# Design review: a nanobody against Pectinatus Prp

A glutamine on a helix of Prp, the ribosomal processing cysteine protease from Pectinatus, marked the spot where the first and third binding loops (CDR1 and CDR3) of a nanobody met the target. The site ran from that helix across a neighbouring strand to the loop beyond it. All structures and outcomes here were computed rather than measured.

Target sequence: MIKITVIRNSAEKVMGLLIKGHSGTGAYGSDIVCAAVSALAQSVILSLTEHVKSKTDFDIRPGYLYLTLQDQPTEITEAVFSVALLGFREIKRNNPKNVTISNSRG

Starting nanobody: EVKLVESGGGLVQPGGSLRLSCAASGSISRIYLMGWYRQTPGKQRDLVADISIQGRTNYGDSVKGRFTISRDNTKNTVYLQMNSLKPEDTAVYYCYGFSFGGLEYWGQGTQVTVSS

Folding the sequences together gives this model.
């Protein structure tokens, strides 16, 4: 089970992501889904840090990804997150028992 | 291909110090987490310490206060300063890396022996 939590502010803008998955004990078929989710989330981190140059706090470990913006969201950061969020929704559609997507107030 | 290359292991007396280093070489994607695990014969590898690309550290309970992990992101190198060494610290120490796409890397291991 991969749990994707989208962290939002009071204006419903994306502030970050929290992604938890299997602790490395699952079948390798679910590893493909984990790899797809991880690549999307890590691409958000790369875009924010390397291109947008946003202030971020993040931690990435096997089965765990955490990312938060340290400044207010902008139209540009929203666009970066939308790539991953749209991808997550498509992955969930094809893997409904393996992926959950929820929102939290952060 | 990414390779993790360890150095700094060896034989030391109780109470002594060693400094391990591990450099990632090759075509390198971003390495988000680097660290050290150790293993004694017949046991699982145990976390010694790890450090994220942003500098967040984590330590095993048995080494907290005695070992210090650091990294140089420009060199993709992680260091482990091991002070106040005890016979119980004797193990093979493995460098660990976690990179883009969920790829994990392990070093060959370096022997640390603490004995009089």
């Amino acid at each position: 089970m991969i749990k994707i939590t989208v962290i939002r502010n009071s204006a419903e803008k994306v502030m970050g992501l929290l992604i938890k998955g299997h602790s490395g004990t699952g079948a390798y078929g679910s590893d493909i889904v984990c790899a797809a989710v991880s690549a999307l989330a890590q691409s958000v981190i790369l875009s924010l840090t390397e291109h947008v140059k946003s202030k971020t706090d993040f931690d990435i470990r096997p089965g765990y990804l955490y990312l938060t913006l340290q400044d207010q969201p902008t139209e540009i950061t929203e666009a970066v997150f939308s790539v991953a969020l749209l991808g997550f929704r498509e992955i969930k559609r094809n893997n409904p028992k393996n992926v959950t997507i929820s929102n939290s107030r952060g | 291909e990414v390779k993790l290359v360890e150095s700094g292991g060896g034989l030391v007396q109780p109470g002594g110090s060693l400094r391990l280093s591990c450099a990632a070489s090759g075509s390198i994607s971003r390495i988000y987490l680097m660290g050290w695990y150790r293993q004694t014969p017949g046991k699982q590898r145990d976390l010694v310490a790890d450090i994220s690309i942003q500098g967040r550290t984590n330590y095993g309970d048995s080494v907290k206060g005695r070992f210090t992990i650091s990294r140089d992101n420009t060199k993709n190198t992680v260091y482990l300063q091991m002070n106040s060494l005890k016979p119980e610290d004797t193990a093979v120490y493995y460098c660990y890396g976690f990179s883009f796409g969920g790829l994990e890397y392990w070093g060959q291991g370096t022997q640390v022996t603490v004995s009089s």

Numbering is sequential along each chain rather than by an antibody scheme. In the starting model, the binder's Tyr32, Phe100 and Gly101 surrounded that glutamine, Gln42, while CDR2 lay along the target's strand from Thr56 to Asp59.

## Trial 1: Q54F

For the binder carrying Q54F, predicted association with the target was disfavored relative to the starting design. Gln54, in CDR2, had hydrogen-bonded to the backbone of target Thr56 and Phe58 and rested against Asp57 and Phe58. A phenylalanine side chain cannot form those bonds, which may explain the decline, but the variant could not be placed reliably, so its contacts were unknown. The starting design remained the current lead.

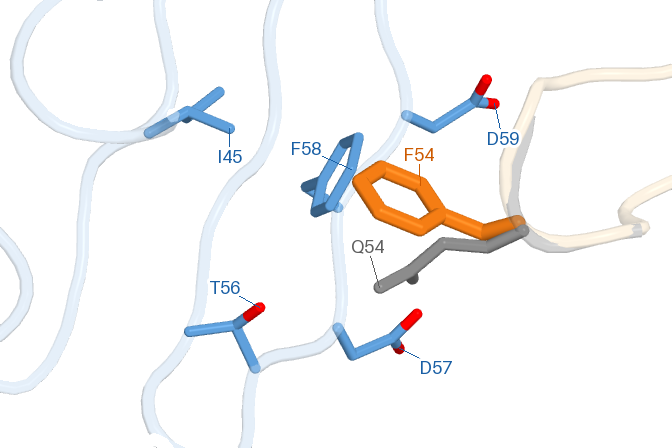
Q54F laid onto the earlier design's pose, with the old side chain gray, the new one orange and target residues, including Thr56, Asp57 and Phe58, blue. Throughout, dashed lines are the polar contacts of just the one model drawn; the text follows the consensus of the predictions, so the two can differ.

## Trial 2: Y32F

Y32F yielded a binder predicted to grip the target more firmly than the current lead. Tyr32, in CDR1, had packed against target Gln42, Phe58 and Ile60. Phe32 kept Gln42 and Ile60 and exchanged Phe58 for Leu46. Without its hydroxyl, the ring probably sat more comfortably on the largely nonpolar surface between helix and strand. Y32F was carried forward.

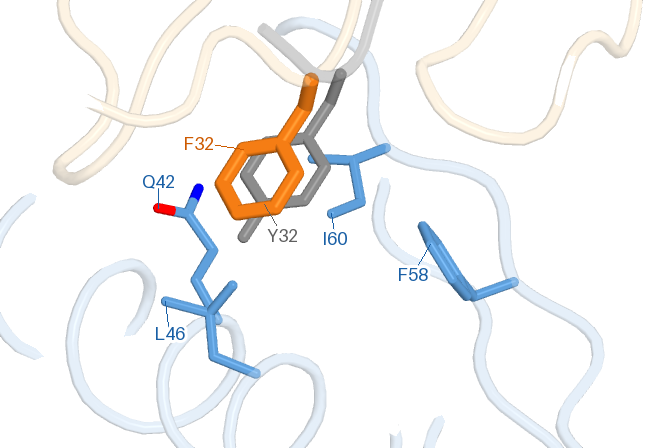
Y32F with target Gln42, Leu46, Phe58 and Ile60.

## Trial 3: G102N

The computed verdict on G102N was that it stabilized binding. Gly102, in CDR3, had only grazed target Gln42, whereas Asn102 hydrogen-bonded to both Ser38 and Gln42. A short amide can both donate and accept hydrogen bonds, and these apparently outweighed the loss of contact between binder Phe100 and target Ala39. G102N joined the current lead.

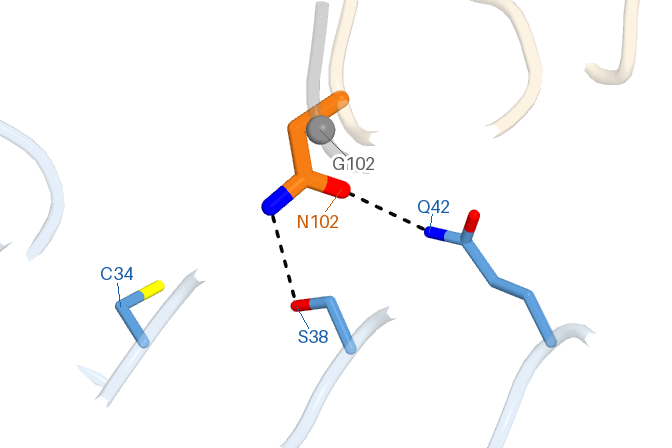
G102N with target Cys34, Ser38 and Gln42.

## Trial 4: R56K

With R56K, predicted binding went up. The binder's Arg56, in CDR2, had formed salt bridges with target Asp57 and Asp59. Lys56 kept the Asp57 bridge, still lay against Asp59 without bridging to it, and added a hydrogen bond to the backbone of target Phe58. Its compact charged tip may have fitted the strand better than arginine's broad one. R56K was kept alongside Y32F/G102N.

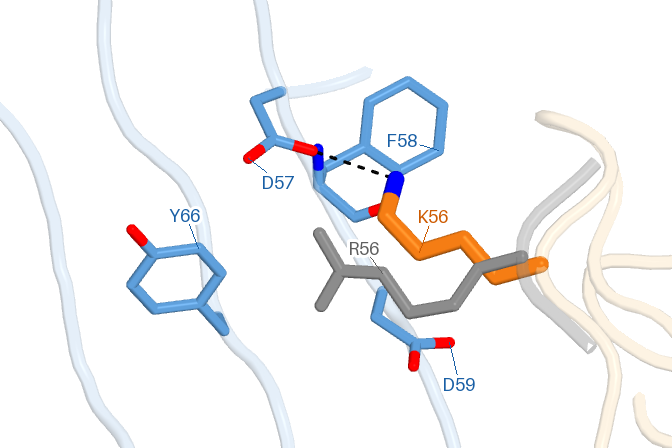
R56K with target Asp57, Phe58, Asp59 and Tyr66.

## Trial 5: E104H

For the binder carrying E104H, modelled association was on par with the current lead. Glu104, in CDR3, had hardly reached target Pro62, while His104 settled against it. Rings often pack well on proline, but this peripheral contact seemed to add little. The substitution was not kept.

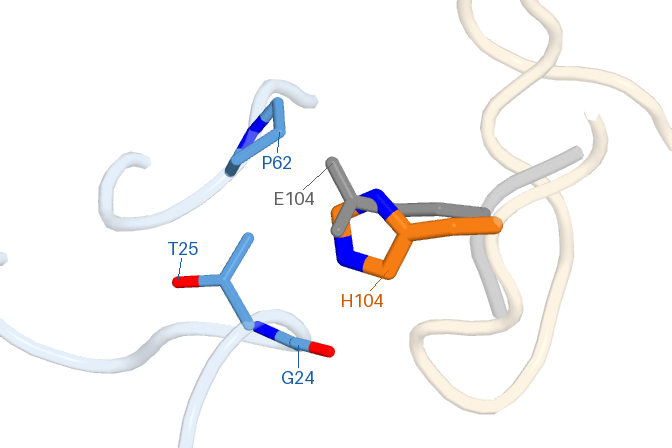
E104H with target Gly24, Thr25 and Pro62.

## Trial 6: Q54A

Q54A gave a binder expected to hold the target about as firmly as the current lead. Ala54 still touched target Phe58 but gave up the backbone hydrogen bonds to Thr56 and Phe58, and binder Lys56 lost its own backbone bond. Meanwhile, binder Ser52 gained a hydrogen bond to target Asp59, and binder Leu33 reached target Pro62. These gains may have offset the losses. Gln54 stayed.

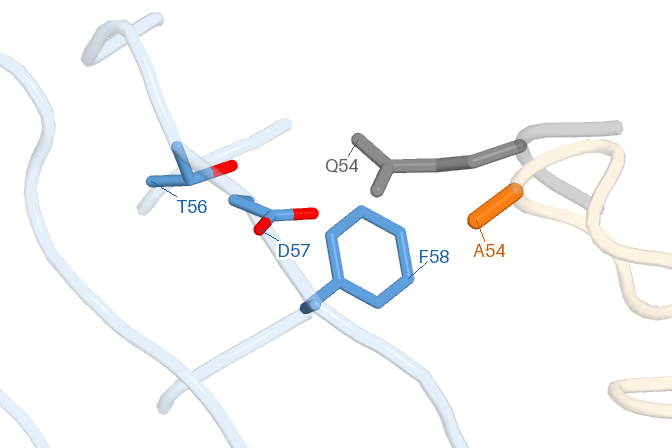
Q54A with target Thr56, Asp57 and Phe58.

## Trial 7: F32L

F32L was predicted to be strongly destabilizing for binding. Leu32 retained target Ile60 but lost Gln42 and Leu46. Binder Arg30 also came off target Leu46, and binder Lys56 lost its backbone bond. Leucine is hydrophobic but apparently lacked the reach and flat face needed to span helix and strand. Phe32 was retained.

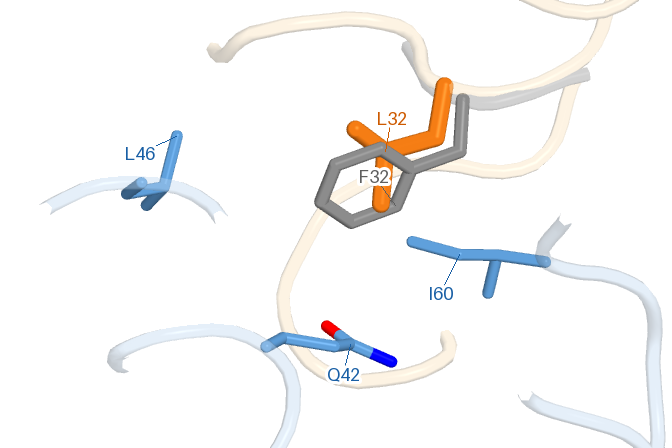
F32L with target Gln42, Leu46 and Ile60.

## Trial 8: I53V

When I53V was made, predicted binding stayed put. Isoleucine and valine at this CDR2 position both leaned on target Phe58, suggesting that isoleucine's extra carbon contributed little. The current lead was unchanged.

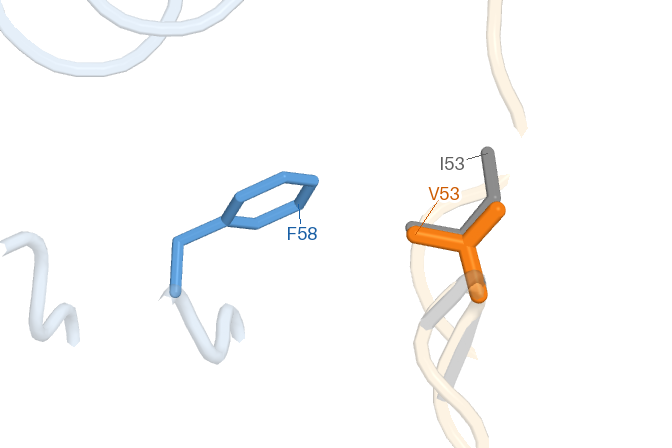
I53V with target Phe58.

## Trial 9: N102L

With N102L, computed association was disfavored relative to the current lead. Leu102 packed against target Cys34, Ala35 and Ser38 in place of asparagine's hydrogen bonds to Ser38 and Gln42. The backbone bond from binder Lys56 also disappeared. Nonpolar contact seemed a poor exchange for polar pairing on this part of the helix, and Asn102 stayed.

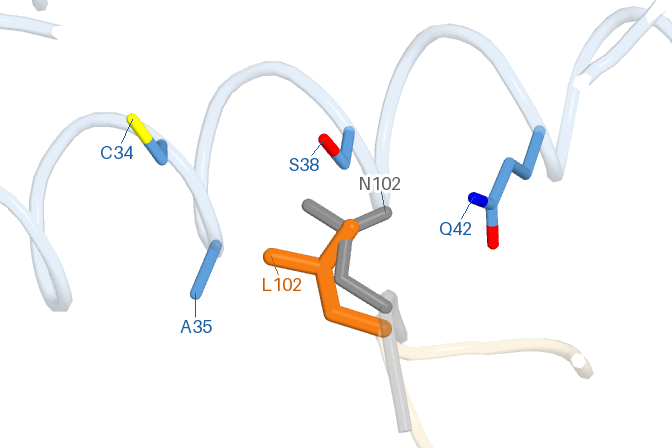
N102L with target Cys34, Ala35, Ser38 and Gln42.

## Trial 10: F98I

F98I yielded a binder predicted to grip far less firmly than the current lead. Phe98, in CDR3, had covered target Ile60, Arg61 and Pro62, and Ile98 no longer reached Ile60. Binder Tyr96 picked up target Pro62, while binder Lys56 lost its backbone bond. The shorter, branched side chain probably left the strand's hydrophobic surface poorly covered. The substitution was dropped.

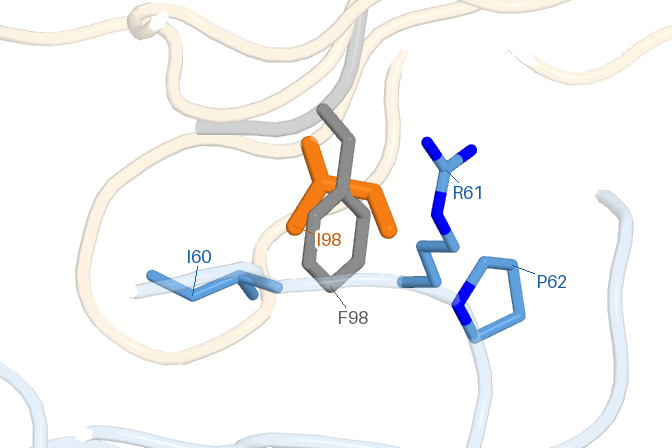
F98I with target Ile60, Arg61 and Pro62.

## Trial 11: F32I

The computed verdict on F32I was a large destabilization of binding. Like leucine, Ile32 held only target Ile60. Binder Arg30 again left target Leu46, and binder Lys56 lost its backbone bond. A new contact between binder Phe100 and target Ile60 did not make up the difference. Together, the aliphatic variants suggested that ring shape mattered beyond hydrophobicity, and Phe32 remained.

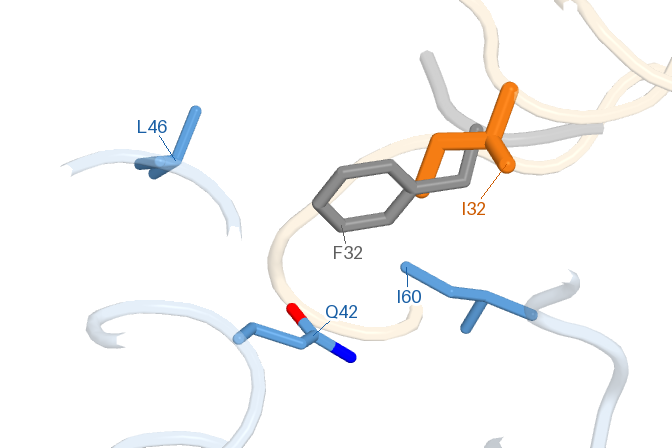
F32I with target Gln42, Leu46 and Ile60.

## Trial 12: Q54F

When Q54F was made on the Y32F/R56K/G102N background, predicted binding went down sharply. Phe54 touched target Phe58 but made no backbone hydrogen bonds. Binder Lys56 switched its salt bridge from target Asp57 to Asp59, losing both its packing on Asp59 and its bond to Phe58. Since alanine had been tolerated without glutamine's bonds, the likelier cause was a bulky ring disturbing CDR2 along the strand. The substitution was discarded.

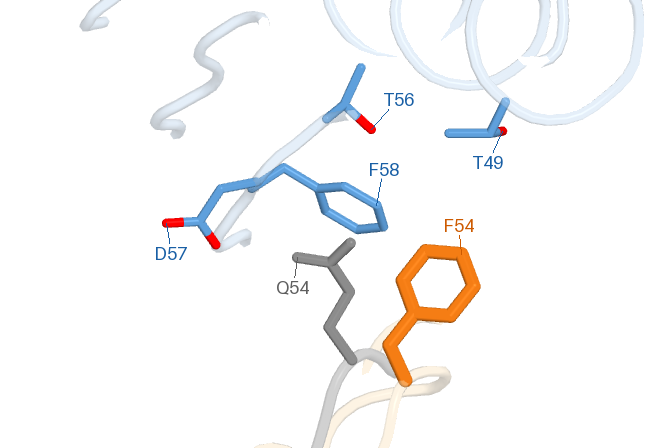
Q54F with target Thr49, Thr56, Asp57 and Phe58.

## Trial 13: L33Y

For the binder carrying L33Y, predicted association was level with the current lead. Leu33, in CDR1, had rested on target Arg61. Tyr33 kept that contact and extended to target Pro62, which binder Tyr96 now touched as well. As with E104H, more contact at this proline brought no evident benefit. Leu33 stayed.

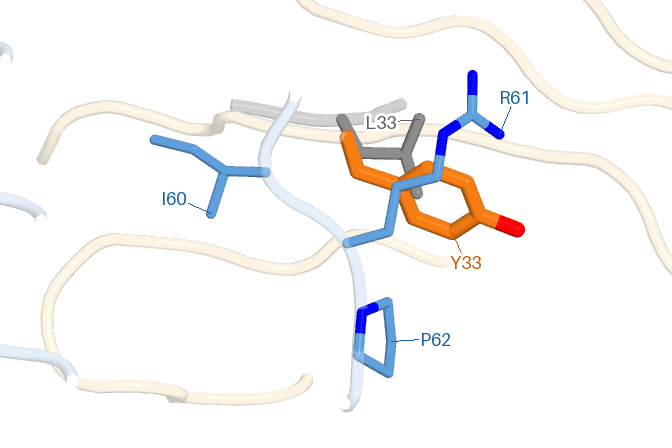
L33Y with target Ile60, Arg61 and Pro62.

## Trial 14: N102R

N102R produced a binder with a weaker modelled grip than the current lead. Arg102 lay against target Cys34 and Ser38 without the hydrogen bonds to Ser38 and Gln42, and binder Lys56 lost its backbone bond. Arginine is a capable donor but was probably too long to engage such nearby partners. It was not adopted.

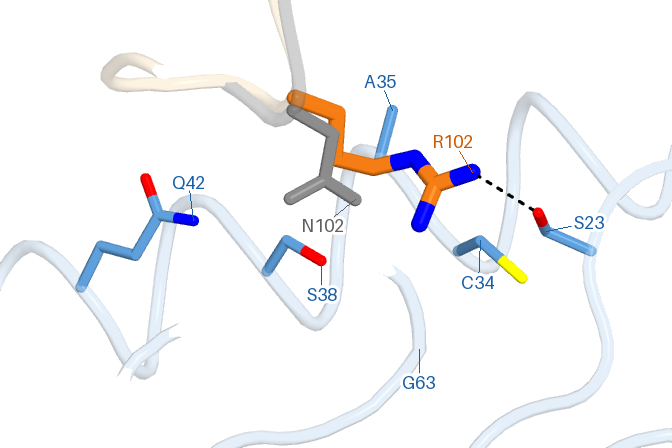
N102R with target residues including Cys34, Ala35, Ser38 and Gln42.

## Trial 15: L33Q

L33Q was computed to destabilize binding. Gln33 packed against target Arg61 just as leucine had, so the contacts did not explain the result. Given the tolerance for tyrosine, the position may prefer a largely nonpolar surface beside the arginine's hydrocarbon stem. Leu33 was retained.

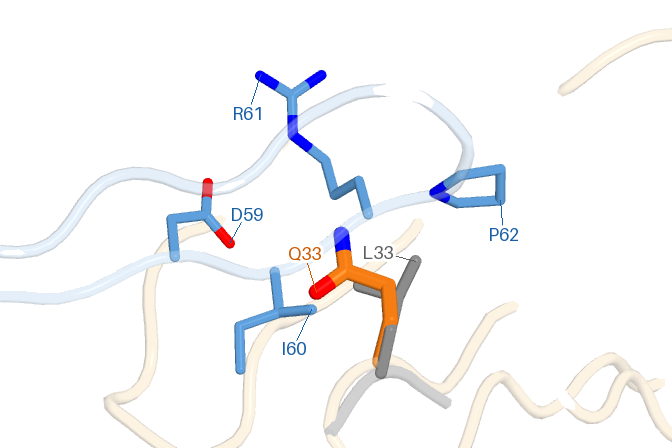
L33Q with target Asp59, Ile60, Arg61 and Pro62.

## Trial 16: I53L

With I53L, predicted binding held steady. Leu53 met target Phe58, as isoleucine and valine had, so this contact appeared insensitive to the exact branching of an aliphatic side chain. The current lead kept Ile53.

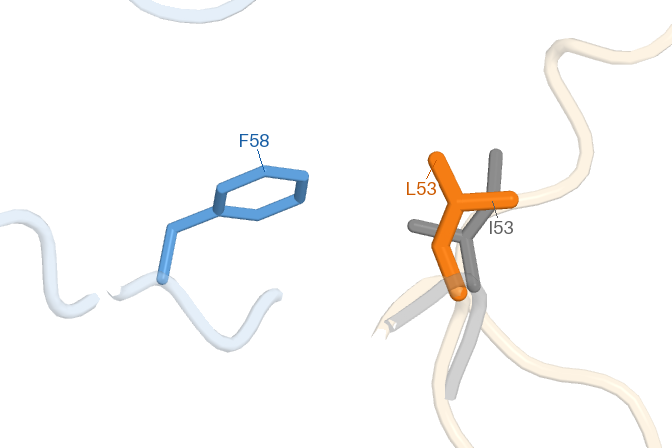
I53L with target Phe58.

## Trial 17: E104M

For the binder carrying E104M, modelled association was less favorable than for the current lead. Methionine, like glutamate, only brushed target Pro62. Binder Lys56 lost its backbone bond, but that had also happened with the neutral Q54A, so the contacts offered no clear explanation. Glu104 stayed.

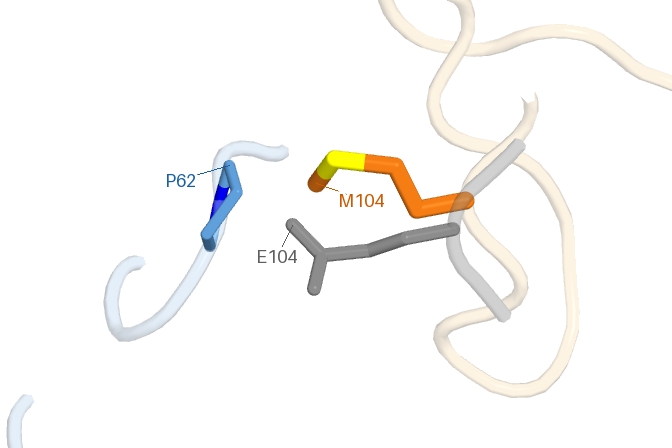
E104M with target Pro62.

## Trial 18: N102S

N102S yielded a binder expected to grip less firmly than the current lead. Ser102 preserved the hydrogen bond to target Gln42 but lost the one to Ser38. Serine was suitably polar but probably too short to link both partners. The substitution was not kept.

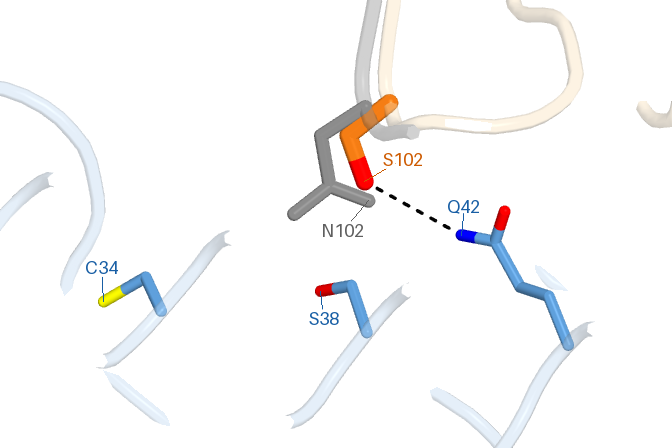
N102S with target Cys34, Ser38 and Gln42.

## The resulting design: Y32F/R56K/G102N

The best design overall carried Y32F/R56K/G102N. It was predicted to bind far better than the starting nanobody, and its interface was modelled with confidence.

Final sequence: EVKLVESGGGLVQPGGSLRLSCAASGSISRIFLMGWYRQTPGKQRDLVADISIQGKTNYGDSVKGRFTISRDNTKNTVYLQMNSLKPEDTAVYYCYGFSFGNLEYWGQGTQVTVSS

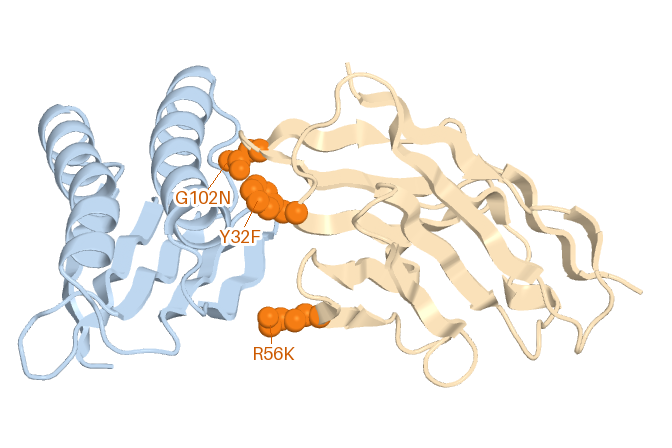
The whole final complex, with the target pale blue, the binder pale orange and the Y32F/R56K/G102N side chains as orange spheres.

## What this target wants from a binder

The predictions favored phenylalanine at binder positions 32 and 98. Phe32 spanned target Gln42, Leu46 and Ile60, while Phe98 covered target Ile60 through Pro62. The aliphatic replacements tried at these positions were very costly, and tyrosine at 32 was less favorable than the plain ring.

Around that core, they favored polar side chains of matching length. Binder Asn102 linked target Ser38 and Gln42, which glycine, serine, leucine and arginine did not. Binder Lys56, preferred over arginine, paired with target Asp57 and the Phe58 backbone. The final model also held salt bridges from binder Arg30 to target Glu50 and from binder Asp50 to target Arg61, plus helix contacts from binder Phe100 and Gly101, but none of these positions was varied.

Elsewhere in the binder, position 53 accepted isoleucine, valine or leucine, position 33 leucine or tyrosine, position 54 glutamine or alanine, and position 104 glutamate or histidine. The predictions gave no clear reward for extra packing on target Pro62, and they argued against glutamine at binder position 33, methionine at 104 and especially phenylalanine at 54.